# Redesigning a nanobody against acylphosphatase

The target is an acylphosphatase from the PVC group of bacteria: MPLVRRRYFFSGHVQGVGFRATCRHLAGGYQVLGHVRNLSDGRVELLAEGSSAEIDRLIEAIKSEMGHYIRETTVHDEPCGEPALTSFAIRL

The starting nanobody, numbered sequentially along its chain: EVQLVESGGGLVQAGGSLRLFCAASGFTVSESFIAWLRQAPGKRREWVALIAREGWTDYADSVKDRFTISRDNAKNTVSLQMNSLKPEDTAIYFCARDGEGDYDLWGQGTQVTVSS

Modelled complex:
């Protein structure tokens, strides 16, 4: 399975509403590594590495659960593998 | 005043168990997402476990199946049962409330030391 790495940014009322916790919880149901963290500009960053299908399923689950808090989502592709990822974690 | 206070830390032998408590005042724990984090010497603070206001729980892979987070709404506390402890679990353990920026409320921490 080819791996891809994507960095998502969520804007809206995404901090202080359990968004990171929900992302981590949902990620456990998919073969996705990465992290989720709050940014100082009010956004949430989610780094995901896995097959594109698994990442898409995770993102759809997040939008289904938390979409009413999300105003805008942007995504950037990144090279895989550096740094290596071993889990999906809430990162400070 | 809004406050979290950890207790229950101590010295325990590898393979042993310990229960940490997090007491909240000034707010209701069942209306918040509460997490346990830990910081070992020389390392970044890492997330360990959380309990959602809806009651579901989640864990870092390194502690899954060994640690259990729970909430007692009558006592307004969250606890962390830690079983099968390993020397690498040695850290200061913090409870924290999910908030804007990062966690918006932290306890002072409680030391857990696991001897081999």
């Amino acid at each position: 399975m080819p791996l891809v790495r994507r960095r998502y940014f969520f804007s809206g009322h995404v901090q202080g509403v359990g968004f990171r916790a929900t992302c981590r919880h949902l990620a456990g149901g998919y073969q996705v590594l990465g992290h989720v963290r709050n940014l100082s500009d009010g956004r949430v960053e989610l780094l995901a590495e896995g097959s594109s299908a698994e990442i898409d399923r995770l993102i759809e689950a997040i939008k289904s659960e938390m979409g009413h808090y999300i105003r805008e989502t942007t995504v950037h592709d990144e090279p895989c593998g550096e740094p290596a990822l071993t889990s999906f974690a809430i990162r400070l | 005043e809004v406050q979290l206070v950890e207790s229950g830390g101590g010295l325990v032998q590898a393979g042993g168990s310990l229960r940490l408590f997090c007491a909240a005042s000034g707010f209701t724990v069942s209306e918040s997402f509460i997490a346990w984090l830990r910081q070992a010497p020389g390392k970044r603070r890492e997330w360990v476990a959380l309990i959602a206001r809806e009651g579901w729980t989640d864990y870092a892979d390194s502690v899954k199946d060994r640690f259990t987070i729970s909430r007692d709404n009558a006592k307004n506390t969250v606890s962390l049962q830690m079983n099968s402890l390993k020397p690498e679990d040695t850290a200061i353990y913090f409870c924290a409330r999910d908030g804007e920026g990062d966690y918006d409320l932290w306890g002072q921490g409680t030391q857990v030391t696991v001897s081999s």

Nothing here is measured: the structures are computed, and each substitution is judged by how a prediction rates the interface.

## Round 1: Phe33Leu

Can leucine stand in for the CDR1 ring of Phe33, which rests against target Gly18 and Ala21? The variant is expected to be a much weaker binder than its parent, the starting design, and it cannot be placed reliably on the target. Those small target residues probably leave a surface that a broad ring covers better than leucine does.

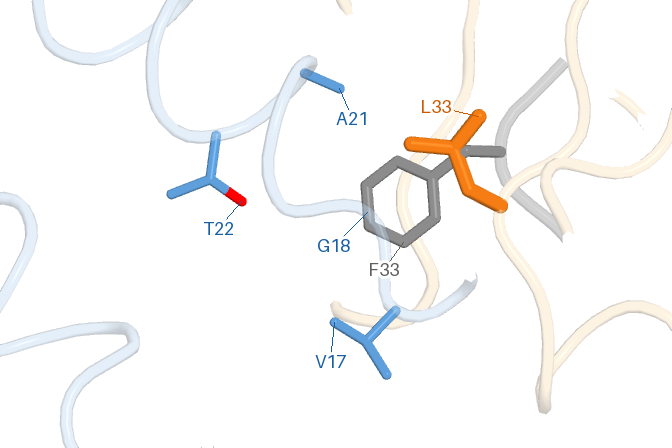
Phe33Leu beside target Val17, Gly18, Ala21 and Thr22, with the old side chain gray, the new one orange and the target's residues blue. Each close-up shows one of several predicted models, with close polar atoms joined by dashes; the text goes by what most predictions agree on, which may be fewer bonds.

## Round 2: Asp98Gln and Gly99Pro

In CDR3, Asp98 forms a salt bridge with target Arg20, and the backbone of Gly99 hydrogen-bonds to target Asn38. What do glutamine and proline do here? Together they give what is expected to be a far weaker binder, with no dependable docked structure. Glutamine removes the charge and proline restricts the backbone, so either could be responsible.

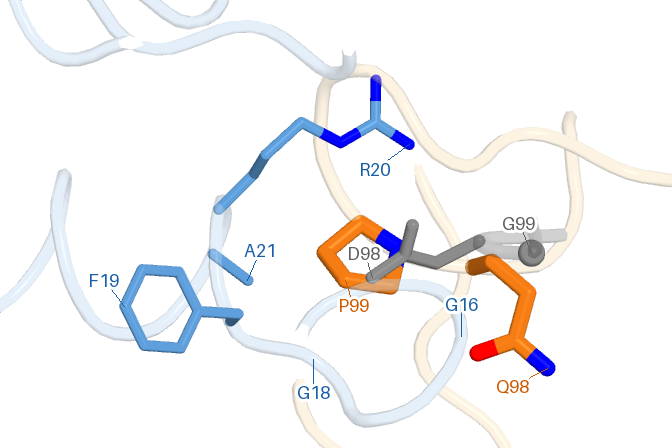
Asp98Gln and Gly99Pro laid onto the parent's pose, near target Gly16, Gly18 and Arg20.

## Round 3: Asp58Ser and Asp98Pro

Asp58 in CDR2 lies against the target helix, making a salt bridge with its Arg24 and a hydrogen bond with its His25. What if it becomes serine while Asp98, the partner of target Arg20, becomes proline? Predicted binding falls sharply, and the binding mode is uncertain. Removing the acids that face the helix's arginines is a plausible cause, though proline may also distort CDR3.

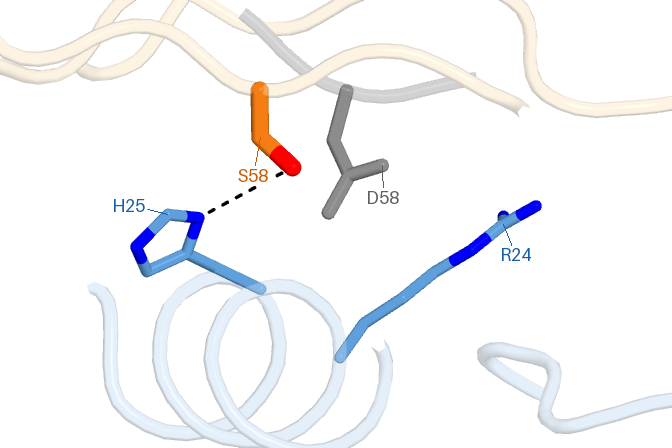
Asp58Ser next to target Arg24 and His25.

## Round 4: Trp56Tyr

Trp56 in CDR2 covers Ala21, Thr22 and His25 on the target helix. Does tyrosine do the same job? A much weaker binder is expected, and no trustworthy pose emerges. Tyrosine is still aromatic, so the patch seems to need the size or shape of tryptophan's double ring.

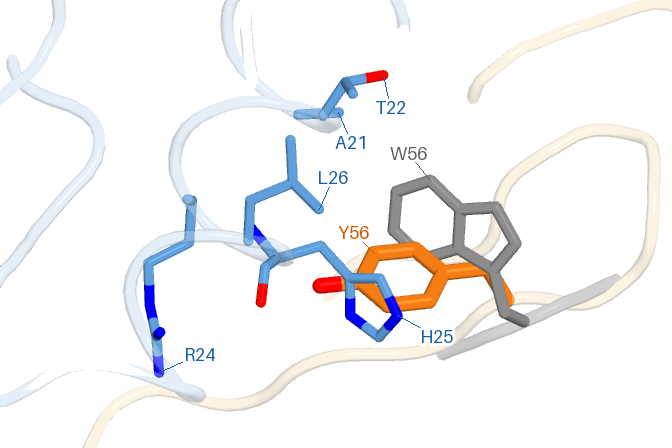
Trp56Tyr laid onto the parent's pose, by target Ala21, Thr22 and His25.

## Round 5: Asp58Ala, Tyr59Ser and Asp98Ser

Asp58 and Asp98 pair with target Arg24 and Arg20, while CDR2's Tyr59 hydrogen-bonds to Arg24 through its backbone. How do small, neutral residues fare at all three? The variant is expected to bind far more weakly, and its position on the target is unresolved. As in round 3, both acids are gone, which suggests that the charge pairing matters without separating the substitutions.

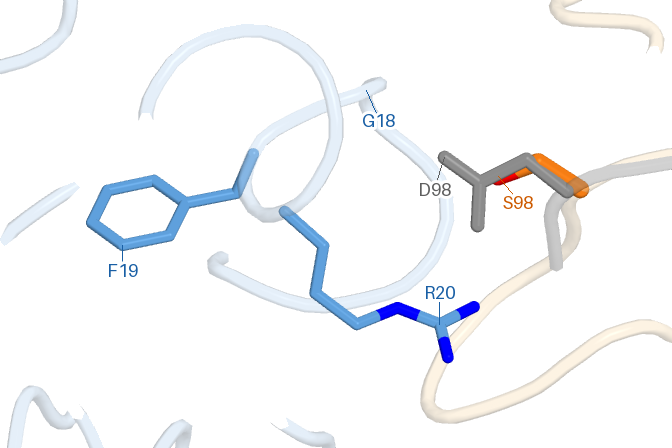
Asp98Ser laid onto the parent's pose, near target Gly18, Phe19 and Arg20.

## Round 6: Gly99Tyr and Glu100Asp

Gly99 makes its backbone bond to target Asn38, and neighboring Glu100 leans on target Gln15. What comes of a ring at the first position and a shorter acid at the second? The expected result is a much weaker binder that docks in no convincing way. Tyrosine may crowd a loop that runs close to the target, although Glu100Asp could contribute.

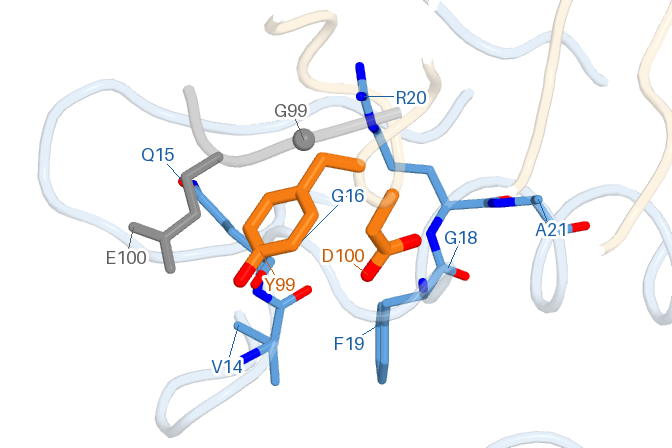
Gly99Tyr and Glu100Asp laid onto the parent's pose, near target Gln15, Gly16 and Arg20.

## Round 7: Leu50Ile, Glu100Arg and Tyr103Phe

Leu50 in CDR2 touches target Ala21, Glu100 touches target Gln15, and Tyr103 in CDR3 sits against target Leu92. What happens with two conservative swaps and a charge reversal? This variant is expected to be a stronger binder and becomes the parent.

Ile50 and Phe103 keep the old contacts, while Arg100 only grazes target Gln15, Gly16 and Asn38. Phe33 gains contact with target Val17, but Asp102 loses its salt bridge to target Arg20 and Trp106 loses touch with target Leu92. These shifts do not clearly explain the gain, and no one substitution can claim it.

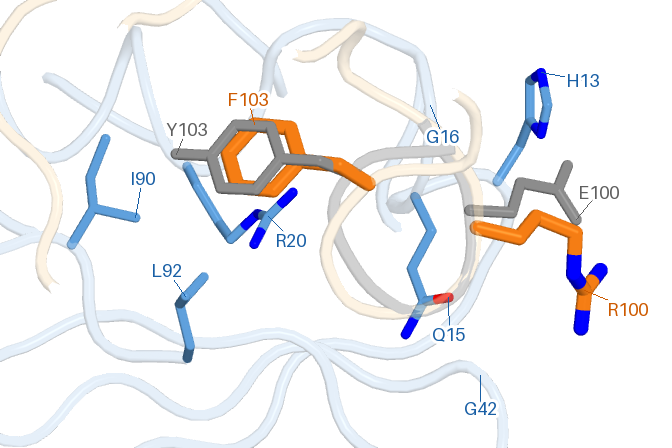
Glu100Arg and Tyr103Phe among target Gln15, Gly16, Arg20 and Leu92.

## Round 8: Arg100Pro

With Arg100 only brushing target Gln15, Gly16 and Asn38, how does proline behave in its place? A stronger binder is expected, so Pro100 is carried forward. It touches the same residues just as lightly, while Phe33's contact with target Val17 and a backbone bond between Gly99 and target Gly16 disappear. Since contacts do not account for the gain, proline may be steadying a useful CDR3 shape.

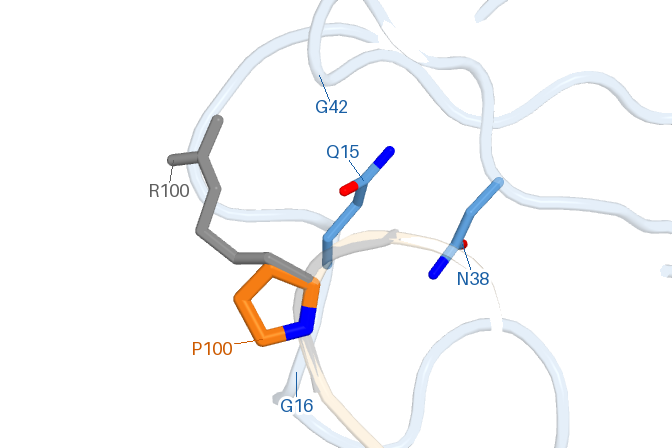
Arg100Pro near target Gln15, Gly16 and Asn38.

## Round 9: Glu54Arg

Glu54 in CDR2 has no lasting contact with the target. What does reversing its charge do? The variant is expected to be a weaker binder, and Glu54 stays. Arg54 does form a salt bridge with target Glu65, and Phe33 reaches target Val17, so the contacts leave the loss unexplained. A new salt bridge is no guarantee of a better prediction.

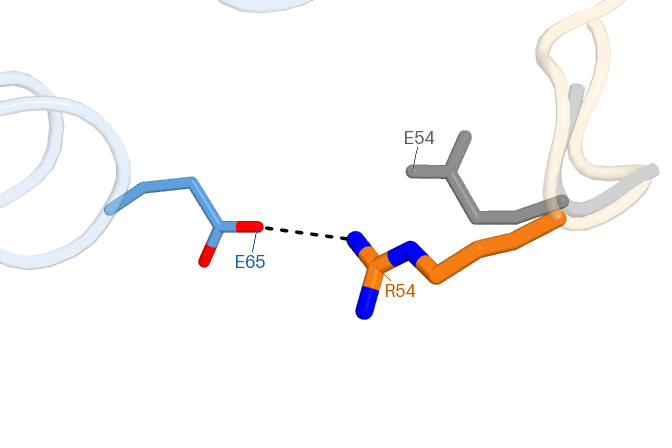
Glu54Arg and target Glu65.

## Round 10: Trp56Tyr, Tyr59Asp and Asp102Ile

Trp56 spans target Ala21, Thr22 and His25, and Tyr59's backbone bonds to target Arg24. Asp102 in CDR3 has a backbone bond to target Arg20 and touches target Leu92. What follows from replacing all three? The combination is expected to be a far weaker binder.

Asp59 and Ile102 preserve those contacts, and Phe103 now meets target Arg20. Tyr56 hydrogen-bonds to target Thr22 and stays against His25, but no longer covers Ala21. Given round 4, it is the likeliest cause.

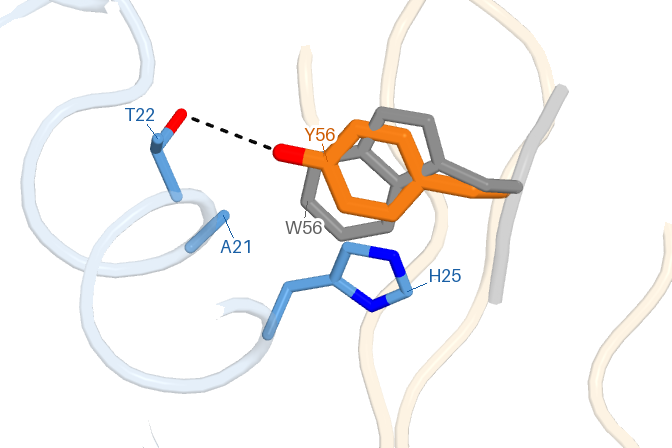
Trp56Tyr against target Ala21, Thr22 and His25.

## Round 11: Arg53Pro and Asp102Thr

Arg53 in CDR2 skims target Val17 and Tyr69, while Asp102 contacts target Arg20 and Leu92. How do proline and threonine compare? This pair is expected to make a stronger binder, and it becomes the new parent.

Pro53 has no steady target contact, and Thr102 keeps both the backbone bond to Arg20 and the contact with Leu92. Proline might stiffen CDR2, or a neutral residue might sit better beside the leucine, but neither substitution is tested alone.

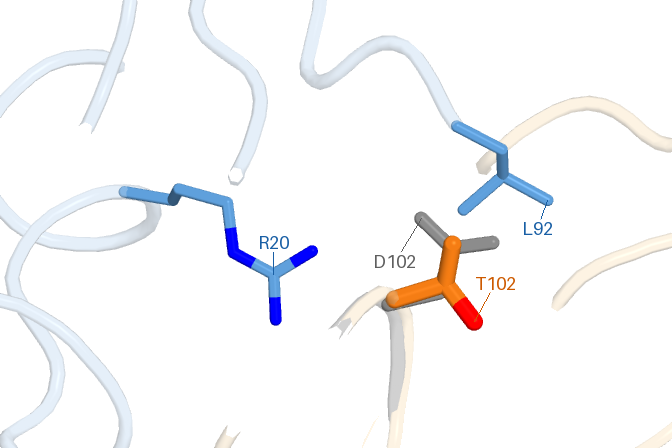
Asp102Thr with target Arg20 and Leu92.

## Round 12: Ile50Val

Ile50 rests on target Ala21. Does shortening it by one carbon matter? The variant is expected to be about as strong a binder as the parent, which is kept. Val50 still reaches Ala21, and Asp98 adds a hydrogen bond to the backbone of target Val17. Either branched hydrophobic residue appears sufficient here.

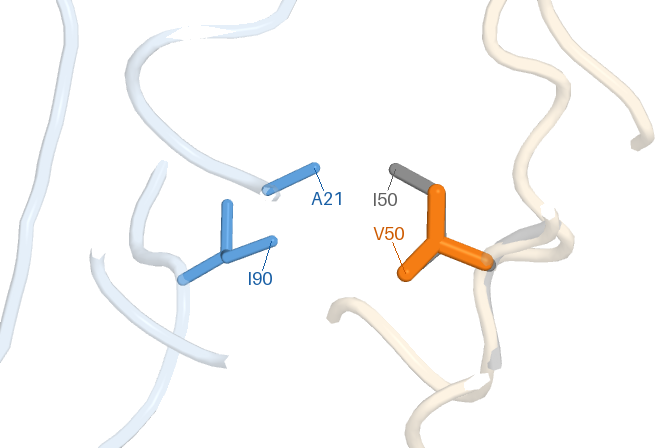
Ile50Val near target Ala21 and Ile90.

## Round 13: Pro100Ser, Gly101Asp and Thr102Arg

Pro100 lightly touches target Gln15, Gly16 and Asn38, and Gly101's backbone bonds to Gln15 and Asn38. Thr102 engages target Arg20 and Leu92. What does rewriting this stretch of CDR3 do? It yields what is expected to be a much weaker binder.

Ser100 keeps the light contacts, but Asp101 loses the glycine's hydrogen bonds. Arg102 keeps Leu92 while losing the bond to Arg20, and Asp58 sits less closely on target His25. The loop has probably changed shape, perhaps with repulsion between Arg102 and target Arg20.

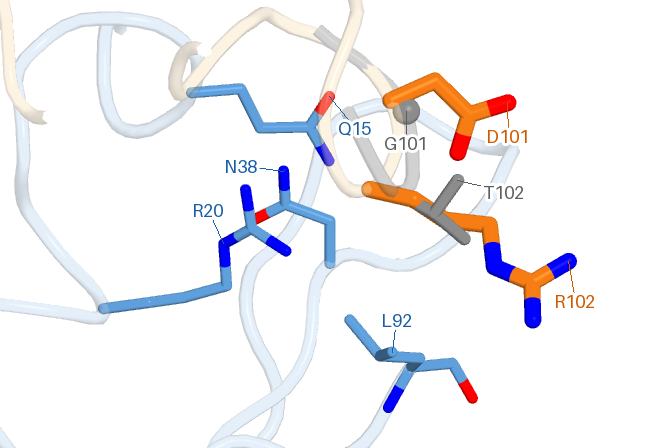
Gly101Asp and Thr102Arg among target Gln15, Arg20, Asn38 and Leu92.

## Round 14: Ile50Leu and Gly99Asp

Ile50 touches target Ala21, and Gly99 bonds to target Asn38. What if leucine returns and the glycine becomes an acid? A far weaker binder is expected.

Leu50 still meets Ala21, but Asp99 loses the backbone bond and only skirts target Gly16, Val17, Arg20 and Asn38. Although Phe33 gains target Val17, Asp58 lets go of target His25 and Trp47 of target Ala89. Leucine was compatible with the starting interface, so suspicion falls mainly on Asp99.

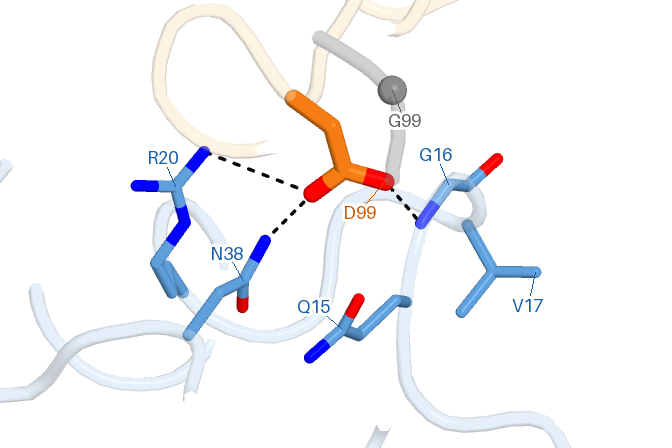
Gly99Asp near target Gln15, Gly16, Val17, Arg20 and Asn38.

## Round 15: Trp56Asp

How does a small acid fare in place of Trp56, over target Ala21, Thr22 and His25? The variant is expected to be a much weaker binder. Asp56 holds on to His25 alone. Together with the tyrosine results, this points to broad coverage of the helix as tryptophan's role.

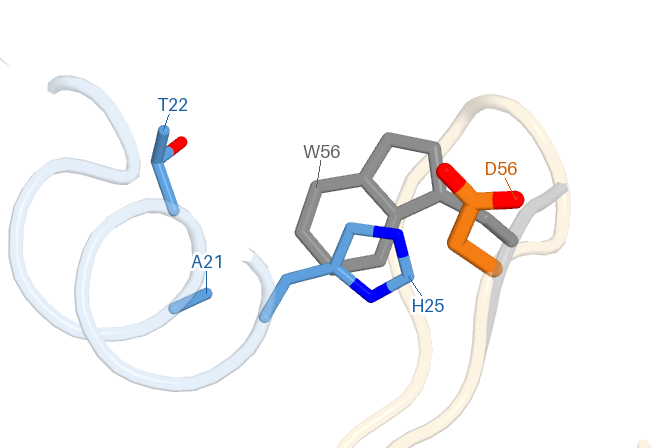
Trp56Asp beside target Ala21, Thr22 and His25.

## Round 16: Thr57Gln and Gly101Asn

Thr57 in CDR2 just reaches target His25, while Gly101 bonds through its backbone to target Gln15 and Asn38. What do two amide side chains change? Expected binding is far weaker.

Gln57 touches His25 as faintly as before and Phe33 picks up target Val17, but Asn101 makes no consistent target contact. As in round 13, replacing Gly101 coincides with losing its bonds, suggesting that this turn has little room for a side chain.

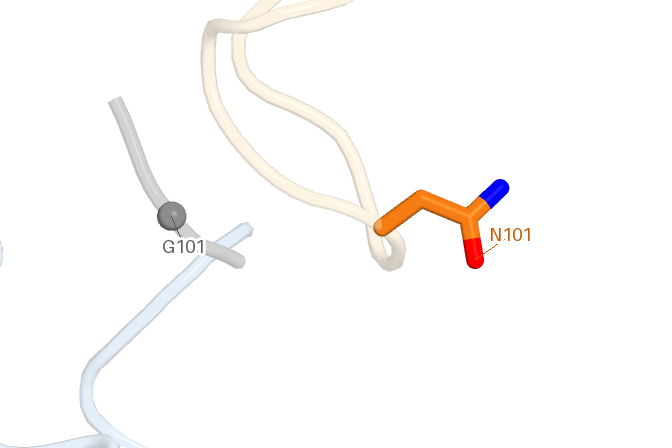
Gly101Asn with the parent laid onto the new pose, where no target residue is close enough to draw.

## Round 17: Phe33Tyr and Gly99Tyr

Phe33 lies on target Gly18 and Ala21, and Gly99 bonds to target Asn38. What happens with tyrosine at both? The outcome is expected to be a much weaker binder.

Tyr33 keeps its contacts and adds target Val17. Tyr99 loses the backbone bond, merely grazing target Gly16, Arg20 and Asn38. Pro100 settles against target Gly16, while Thr102 loses both target Arg20 and Leu92. Bulk at position 99 probably displaces CDR3, leaving Tyr33's own effect unknown.

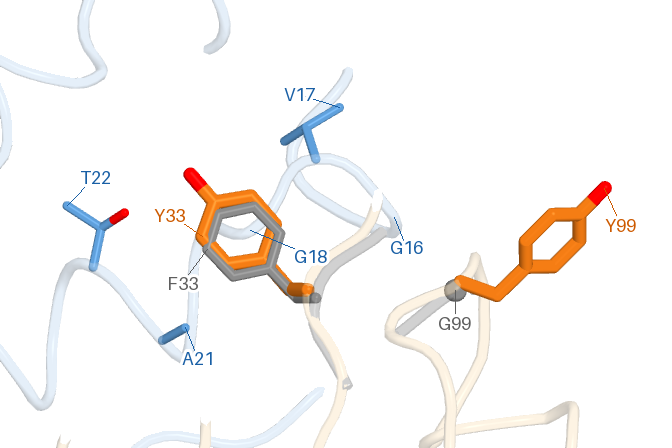
Phe33Tyr and Gly99Tyr near target Gly16, Val17, Gly18, Ala21 and Thr22.

## Round 18: Phe103Asp

Phe103 sits against target Leu92. Can an acid take its place? This variant is expected to be a far weaker binder, so the parent stands.

Asp103 has no stable target contact. Asp104 finds a salt bridge with target Arg20 and Phe33 touches target Val17, but Gly99 loses its bond to target Asn38. Trp47 and Asp58 also loosen from target Ala89 and His25, respectively. A ring against Leu92, whether tyrosine or phenylalanine, likely helps seat the whole binder.

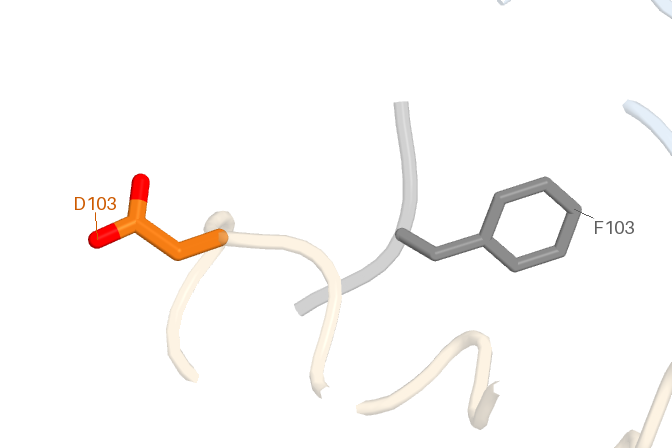
Phe103Asp with the parent laid onto the new pose, where no target residue is close enough to draw.

## The best design

The best design comes from round 11 and carries Leu50Ile, Arg53Pro, Glu100Pro, Asp102Thr and Tyr103Phe. Its interface is confidently modelled, and it is expected to be a much stronger binder than the start.

Its sequence: EVQLVESGGGLVQAGGSLRLFCAASGFTVSESFIAWLRQAPGKRREWVAIIAPEGWTDYADSVKDRFTISRDNAKNTVSLQMNSLKPEDTAIYFCARDGPGTFDLWGQGTQVTVSS

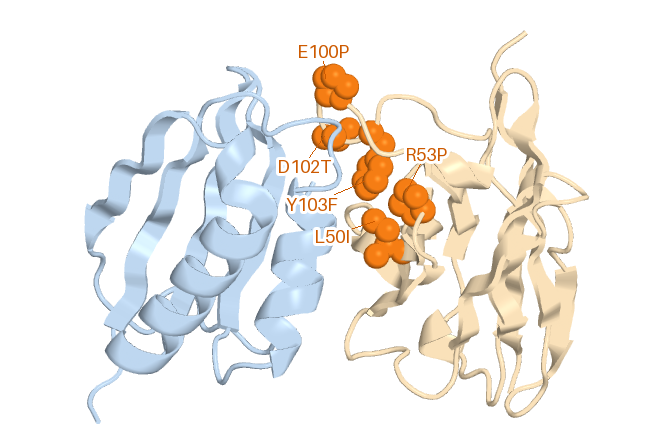
The final complex, with the target pale blue, the binder pale orange and the side chains that differ from the start as orange spheres.

## What this target wants

Over target Gly18 and the helix residues Ala21, Thr22 and His25, the predictions favor broad rings: Phe33 and Trp56, with isoleucine or valine at binder position 50. They also favor keeping Asp58 and Asp98 opposite target Arg24 and Arg20, though these acids were only replaced in combinations. Framework Asp61 pairs with Arg24 too.

Near target Gln15 and Asn38, backbone shape appears to matter most. The favored CDR3 has Gly99 and Gly101 making hydrogen bonds on either side of Pro100. Pro53 and Thr102 are favored as a pair.

Target Leu92 is best served by a ring at binder position 103, alongside Leu37 and Trp106, while Trp47 covers target Arg24, Ala89 and Ile90. These framework residues were never varied.

The predictions argue against shrinking Phe33 or Trp56, replacing either of those CDR3 glycines, putting an acid at position 103, or reaching for target Glu65 with Arg54.